The starting design is a nanobody (VHH) that sits with its CDR1 and CDR2 loops against a largely helical patch of its target, a DUF982 domain-containing protein from an unclassified Mesorhizobium.

Target sequence: MSGFHSFSAPVAILWSRGTAHIGDVERALEEMQSWVRDKGLSPAIEAAYPICYGAIADTPSSTVEEARAAFIEAAKEAKVYREG

Starting nanobody: DVQLQASGGGSVQAGGSLRLSCVASQNISDFPTLGWYRQVPGSQRERVALIFVDYIEYAGSVEGRFTISRDNAKNSIYLQMNNLKPEDSAVYYCRAQGPREYWGQGTQVTVSS

The two are predicted to dock like this:
């Protein structure tokens, strides 16, 4: 797995053409920005984005796995989360 | 810790303009979420304007009249308020949110008819 801040396991989300697998914090940040452009800022995204952003900082304020968990909660709120 | 200092409030006649400023003690580029809120006594603080990364959102009551902006070089967030109405009178607070949230101390805006 090559990403700067790879998840221990990818997170599956719904896309228009099927399932996308999000494997790192950087991709999770991009997905949440896309969701905000489409539907506006929501409480779970507002909570999750700083946790994810903090995980990739030079002096991290959160862990990659905390970012993964927060991203999953945002995906559930956006109704795009897939189990597996 | 981050400190936010809000300024630019004051008294103005209806139809007038004010520009609020909020200066941060650290780089505002570290905060994906920046905003302005307002509160009148006895009411809940309400969000007026928001920057989330490159996404901007306004409360319906101010859309078209207020403009939020940022200047990373000056560590500053602004709220340009045009065509002010008496119902815009409130204390205005800036907010910066990363992993932690920070609030300015507020600046009073008073709009007379």
């Amino acid at each position: 797995m090559s990403g700067f801040h790879s998840f221990s396991a990818p997170v599956a989300i719904l896309w228009s053409r099927g399932t996308a697998h999000i494997g790192d914090v950087e991709r999770a940040l991009e997905e949440m920005q896309s969701w905000v452009r489409d539907k506006g800022l929501s409480p779970a995204i507002e909570a999750a984005y700083p946790i994810c952003y903090g995980a990739i900082a030079d002096t991290p304020s959160s862990t990659v796995e905390e970012a993964r968990a927060a991203f999953i909660e945002a995906a559930k709120e956006a109704k795009v989360y897939r189990e597996g | 810790d981050v400190q936010l200092q809000a300024s630019g409030g004051g008294s103005v006649q209806a139809g007038g303009s004010l520009r609020l400023s909020c200066v941060a003690s650290q780089n505002i580029s570290d905060f994906p979420t920046l905003g302005w809120y307002r509160q009148v006594p006895g009411s809940q603080r309400e969000r007026v304007a928001l920057i989330f990364v490159d996404y901007i959102e306004y409360a319906g009551s101010v859309e078209g009249r207020f403009t939020i902006s940022r200047d990373n070089a000056k560590n500053s967030i602004y709220l340009q308020m045009n065509n002010l109405k008496p119902e815009d009178s409130a204390v205005y607070y800036c907010r910066a949110q990363g992993p932690r949230e920070y609030w300015g101390q507020g600046t009073q805006v008073t709009v007379s008819s």

Residues are numbered sequentially along each chain, not by an antibody scheme. All structures and outcomes here are computed rather than measured, with each effect resting on how a structure prediction model rates the interface.

In CDR2, binder F52 lies against target V36, L41 and Y49, with binder L50, V53 and Y55 making contacts around it. In CDR1, P32 rests on target Y49 and Y53. In CDR3, R95 forms a salt bridge with target E46, and P99 meets target S61. Each variant is built on the best design so far and compared with it.

What happens when P32L and F52W enlarge two binder residues that both touch target Y49? The variant is a poorer predicted binder. It has no reliable placement on the target, so its contacts cannot explain the loss, though crowding around Y49 is one possibility.

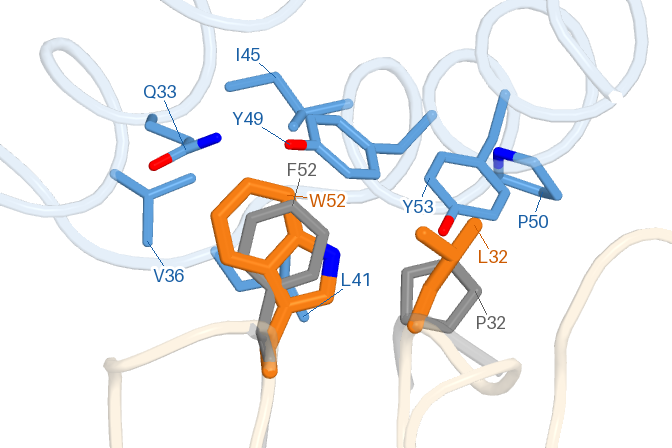
P32L and F52W near target V36, L41, Y49 and Y53, with old side chains gray, new ones orange and target residues blue. Throughout, dashed lines are the polar contacts of just the one model drawn; a bond that most other predictions lack is treated as absent in the text.

Binder L50 rests on target L41, which binder E57 only grazes. How does the pair L50M and E57Y fare? It is predicted to weaken binding. The modelled arrangement is uncertain, and the effects of the two changes cannot be separated.

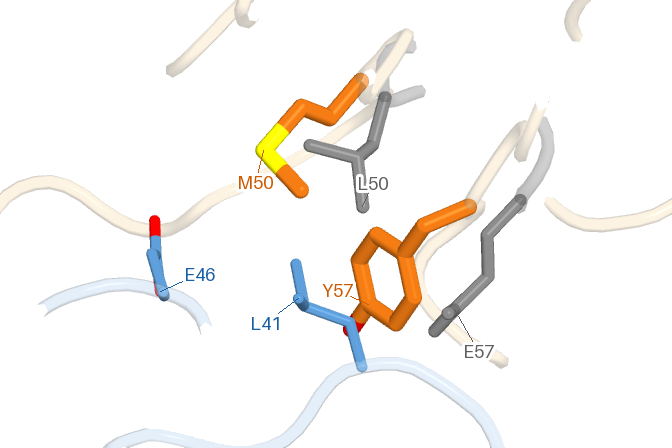
L50M and E57Y beside target L41 and E46.

Binder F52 covers target V36, L41 and Y49, while Y55 covers target V36 and G40. What follows from F52V with Y55M? The modelled interface deteriorates, leaving no dependable pose. Both replacements are hydrophobic, so this patch may need the breadth of a ring as well as a nonpolar surface.

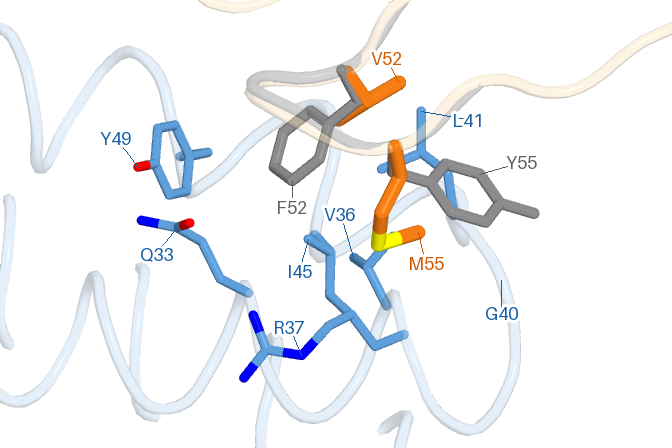
F52V and Y55M, laid onto the earlier design's pose, near target V36, G40, L41 and Y49.

What if P32G removes the binder side chain on target Y49 and Y53, while Y55H alters the ring on target V36 and G40? The pair is expected to reduce affinity, and the nanobody's position becomes unclear. Glycine may loosen CDR1, and histidine offers a smaller, more polar face.

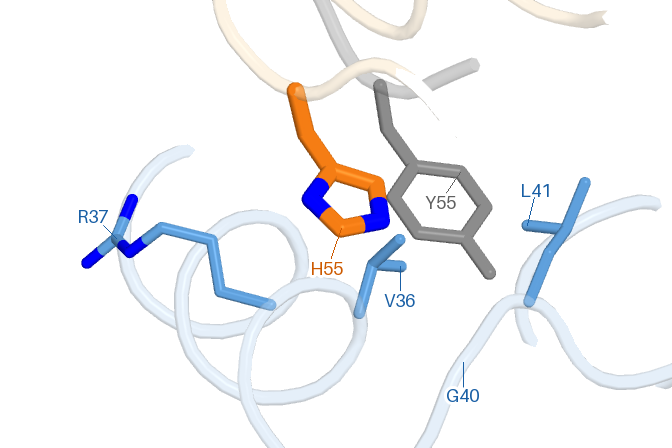
Y55H beside target V36, R37, G40 and L41.

Binder S29 has a backbone hydrogen bond to target Y53, and binder D30 brushes the same residue. What do S29Y and D30S do? They give a poorer predicted binder. Without a trustworthy pose the cause remains open, and the starting design is still the best design so far.

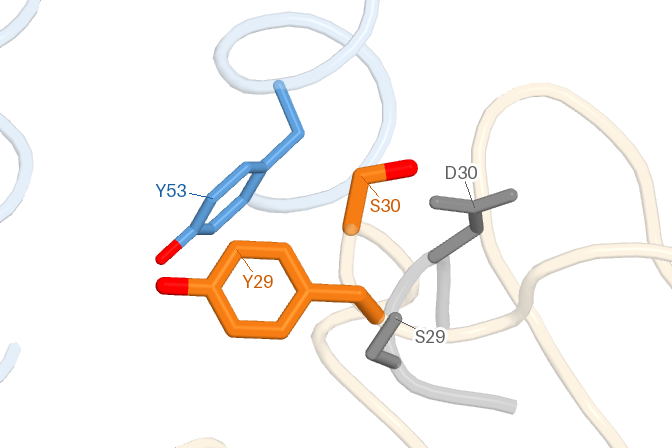
S29Y and D30S near target Y53.

Binder P32 lies on target Y49 and Y53, and binder V53 on target Q33 and Y49. How does the interface respond to P32Y with V53Y? The modelled interface improves, and both changes are carried forward. The tyrosines keep the old partners, and binder Y53 adds a hydrogen bond to target Y53, although the salt bridge from binder R95 to target E46 is lost. Ring contact and the new bond probably outweigh that loss, but neither change can be credited alone.

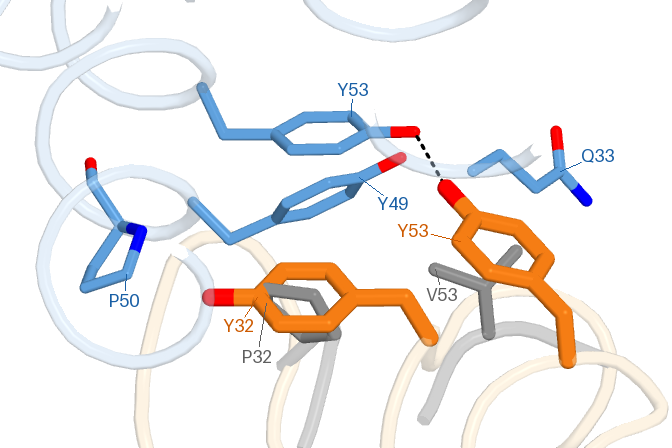
P32Y and V53Y with target Q33, Y49, P50 and Y53.

Binder Y32 now shares target Y49 with F52, which also touches target V36 and L41. What comes of Y32F with F52L? Predicted binding weakens sharply, and no clear pose emerges. The missing hydroxyl at 32, the missing ring at 52, or both could be responsible.

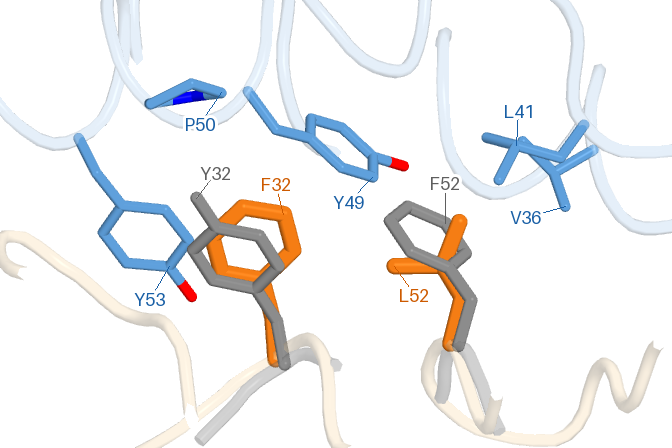
Y32F and F52L among target V36, L41, Y49, P50 and Y53.

What about Y32F with Y55F, which strips the hydroxyls from the binder rings on target Y49 and Y53 and on target V36, G40 and L41? This is expected to reduce affinity. F32 keeps its partners and adds target P50, while F55 loses target L41. At least one hydroxyl seems useful, perhaps in seating its ring. The milder loss also suggests that F52L contributes to the previous result.

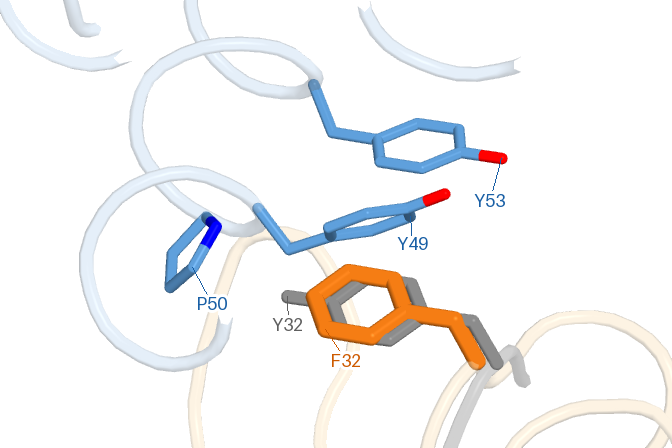
Y32F against target Y49, P50 and Y53.

Binder L50 still touches target L41, while P99 now lacks a consistent partner. What is the effect of L50M with P99Y? The variant is a far better predicted binder and becomes the best design so far. M50 stays on L41, and Y99 reaches target Y53, I56 and A57. The hydrogen bond from binder Y53 also shifts from target Y53 to Y49. The new CDR3 foothold is a plausible source of the gain, though the two changes arrive together.

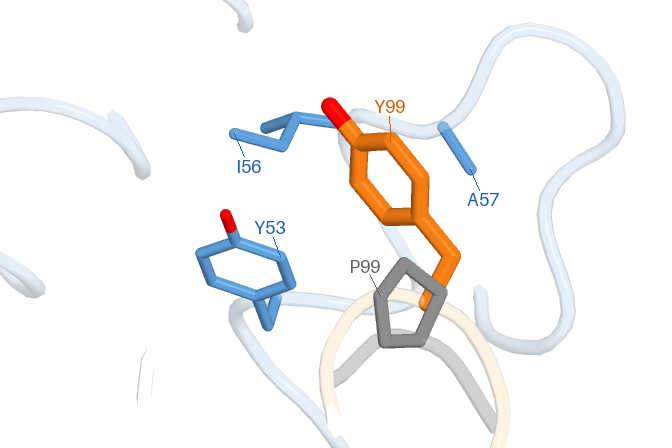
P99Y beside target Y53, I56 and A57.

Binder D30 skims target Y53, and T33 makes no lasting contact. Do D30G and T33Q matter? They are expected to enhance affinity, and both are kept. G30 still only skims target Y53, and binder Q33 lightly touches target L41 and E46. Such faint contacts do not explain the gain, which might instead come from the shape of CDR1.

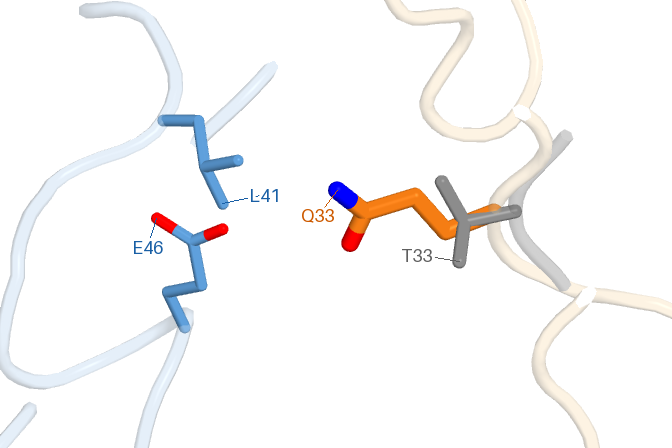
T33Q near target L41 and E46.

Binder Y32 rests on target Y49, P50 and Y53, and Y55 on target V36, G40 and L41. How do Y32D and Y55N affect the design? The modelled interface deteriorates badly, with no reliable placement. Short polar groups probably cover these surfaces poorly, and burying a charged aspartate is generally costly.

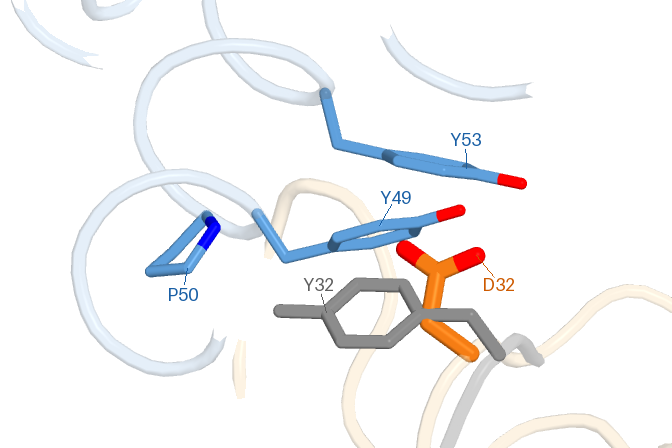
Y32D, laid onto the earlier design's pose, with target Y49, P50 and Y53.

What if Y55L replaces the binder ring on target V36, G40 and L41, while G98A adds a methyl where the binder grazes target Y53? The result is a far poorer predicted binder. L55 retains only G40, and A98 just brushes target P50 and Y53. Binder Y53 also loses its hydrogen bond to target Y49, and Y99 loses target I56. Leucine may be too small to span the patch, and alanine may nudge CDR3 aside.

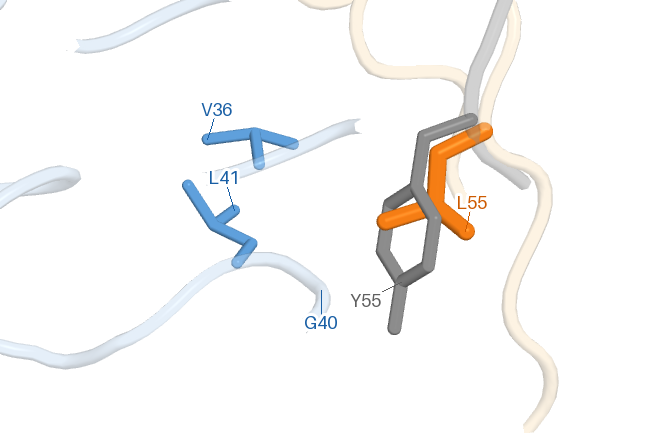
Y55L beside target V36, G40 and L41.

Binder F52 sits on target V36, L41 and Y49. Its neighbour Y53 touches target Q33 and now hydrogen-bonds to both target Y49 and Y53. Where do F52T and Y53K lead? They are predicted to weaken binding greatly, and the pose is unresolved. Removing a central hydrophobic ring is a likely cause, and the lysine's charge may add to it.

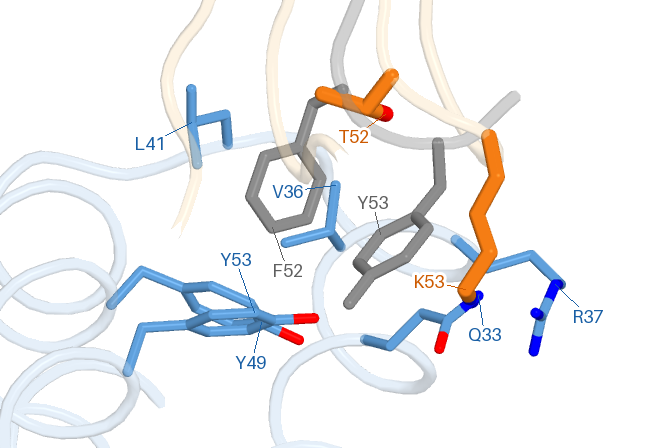
F52T and Y53K, laid onto the earlier design's pose, near target Q33, V36, L41, Y49 and Y53.

Binder Y32 contacts target Y49, P50 and Y53, while Y99 contacts target Y53, I56 and A57. What do Y32Q and Y99L bring? Expected affinity falls steeply, and the nanobody cannot be placed with confidence. Flexible, polar glutamine may be a poor substitute for a ring against the target's tyrosines, though leucine's share is unknown.

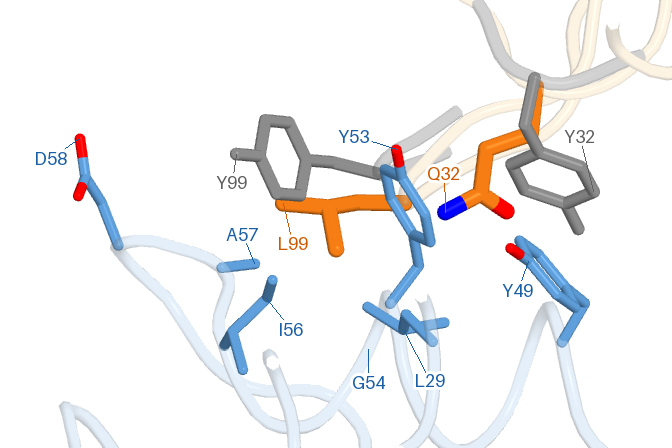
Y32Q and Y99L, laid onto the earlier design's pose, near target Y49, Y53, I56 and A57.

How do the same two binder positions, both touching target Y53, respond to Y32M and Y99H? This too is a much poorer predicted binder, without a settled pose. A nonpolar chain at 32 and a small polar ring at 99 apparently cannot stand in for the two tyrosines.

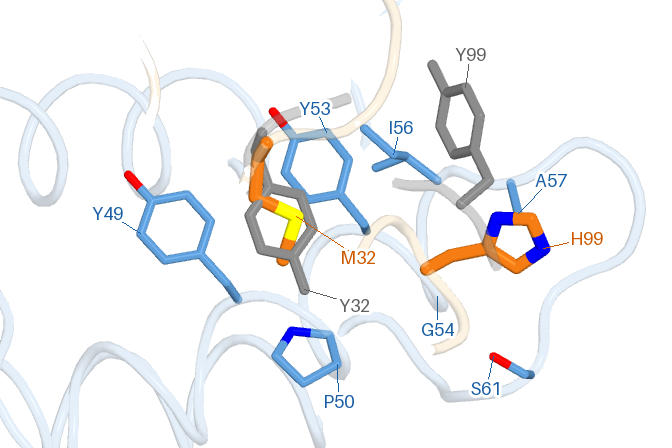
Y32M and Y99H near target Y49, P50, Y53, I56 and A57.

Binder F52 and Y55 both lie on target V36 and L41. What happens with F52S and Y55N? The modelled interface deteriorates severely, and no contacts can be read reliably. Small polar side chains would leave those hydrophobic residues uncovered, which probably accounts for the loss.

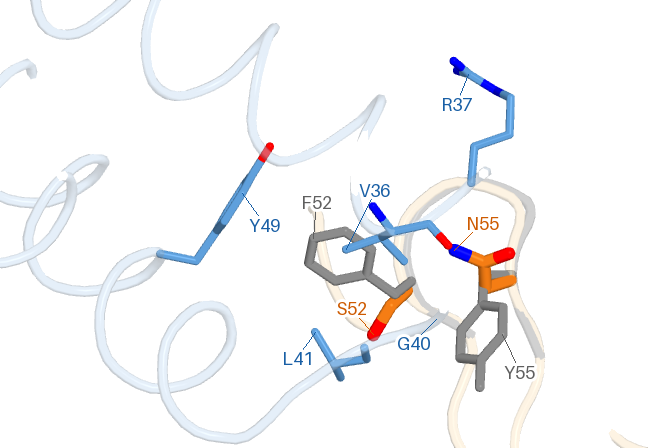
F52S and Y55N, laid onto the earlier design's pose, near target V36, G40, L41 and Y49.

What if M50L restores the binder's leucine against target L41, while Y99V shrinks the side chain on target Y53, I56 and A57? Predicted affinity is about the same, and the variant is not adopted. L50 still meets L41, while V99 keeps only A57. The ring at 99 thus seems dispensable, and the earlier gain may owe something to removing proline. This also points to position 32 in the losses with Y99L and Y99H, without proving it.

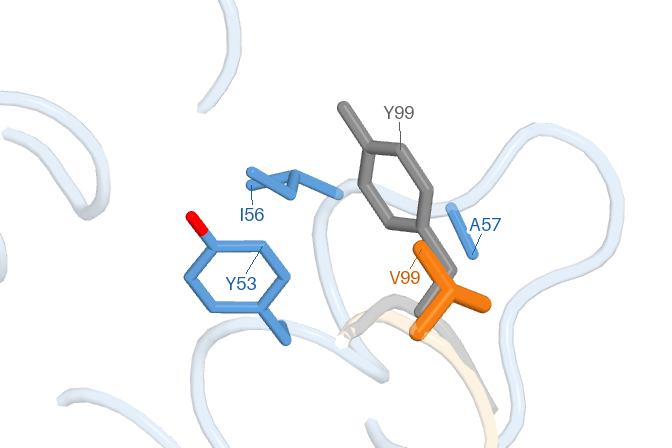
Y99V beside target Y53, I56 and A57.

Binder Y32 covers target Y49, P50 and Y53, and Y55 covers target V36, G40 and L41. What results from Y32V with Y55W? The pair is expected to reduce affinity greatly, and the nanobody's placement is uncertain. Valine may be too short to cover the target's tyrosines, and tryptophan may be too bulky for its site, but the two effects cannot be told apart.

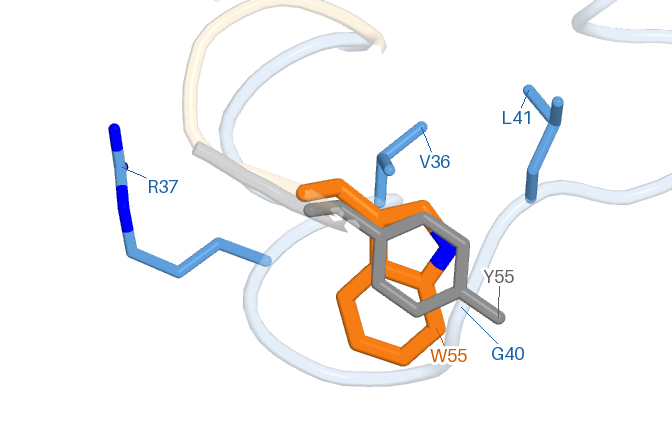
Y55W beside target V36, R37, G40 and L41.

Binder Y53 lies on target Q33 and Y49 and hydrogen-bonds to target Y49 and Y53. How does Y53N fare alongside M50L, next to target L41? Predicted binding is essentially unchanged, so the best design so far stays. N53 keeps the contact with target Q33 and the bond to Y49, while L50 only grazes L41. Binder D54 newly lies against target R37 and forms a salt bridge with it, which may offset the lost ring.

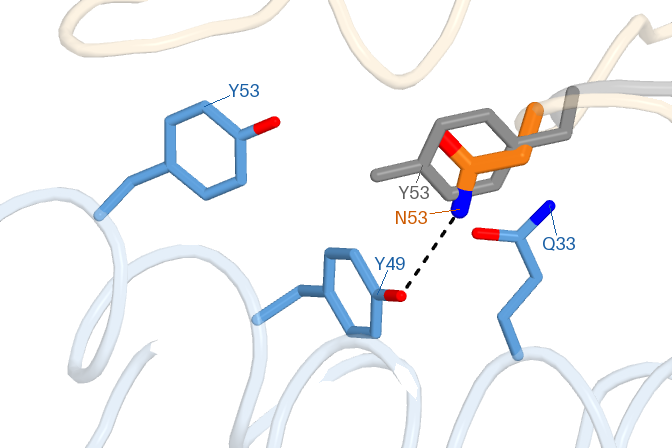
Binder Y53N with target Q33, Y49 and Y53.

The best design overall carries D30G, P32Y, T33Q, L50M, V53Y and P99Y, and is a far better predicted binder than the start. Its interface is modelled with confidence and includes a salt bridge from binder framework residue R47 to target E46.

Final nanobody: DVQLQASGGGSVQAGGSLRLSCVASQNISGFYQLGWYRQVPGSQRERVAMIFYDYIEYAGSVEGRFTISRDNAKNSIYLQMNNLKPEDSAVYYCRAQGYREYWGQGTQVTVSS

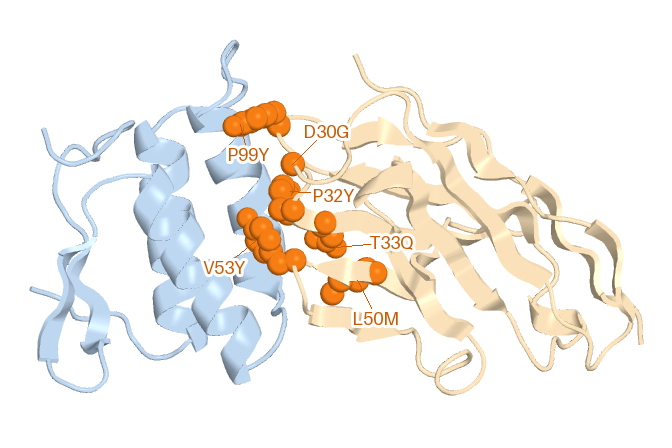
The final complex, with the target pale blue, the binder pale orange and side chains that differ from the start as orange spheres.

The predictions favor a binder that lays aromatic rings across two adjoining surfaces of this target. Tyrosine at binder position 32 covers target Y49, P50 and Y53, tyrosine at 55 covers target V36, G40 and L41, and phenylalanine at 52 bridges the two. Every variant that replaces one of these rings is a poorer predicted binder, although each carries a second change.

Other binder positions allow more choice. Position 53 suits a side chain that can hydrogen-bond to the target's tyrosines, whether tyrosine or asparagine. Position 99 accepts tyrosine or valine against target A57, and position 50 accepts methionine or leucine near target L41. Glycine at 30 and glutamine at 33 are favored as a pair, for reasons the contacts leave unclear. Above all, the predictions argue against small, polar or charged residues at 32, 52 and 55, and they give no support to aliphatic replacements for those rings or to tryptophan at 52 or 55.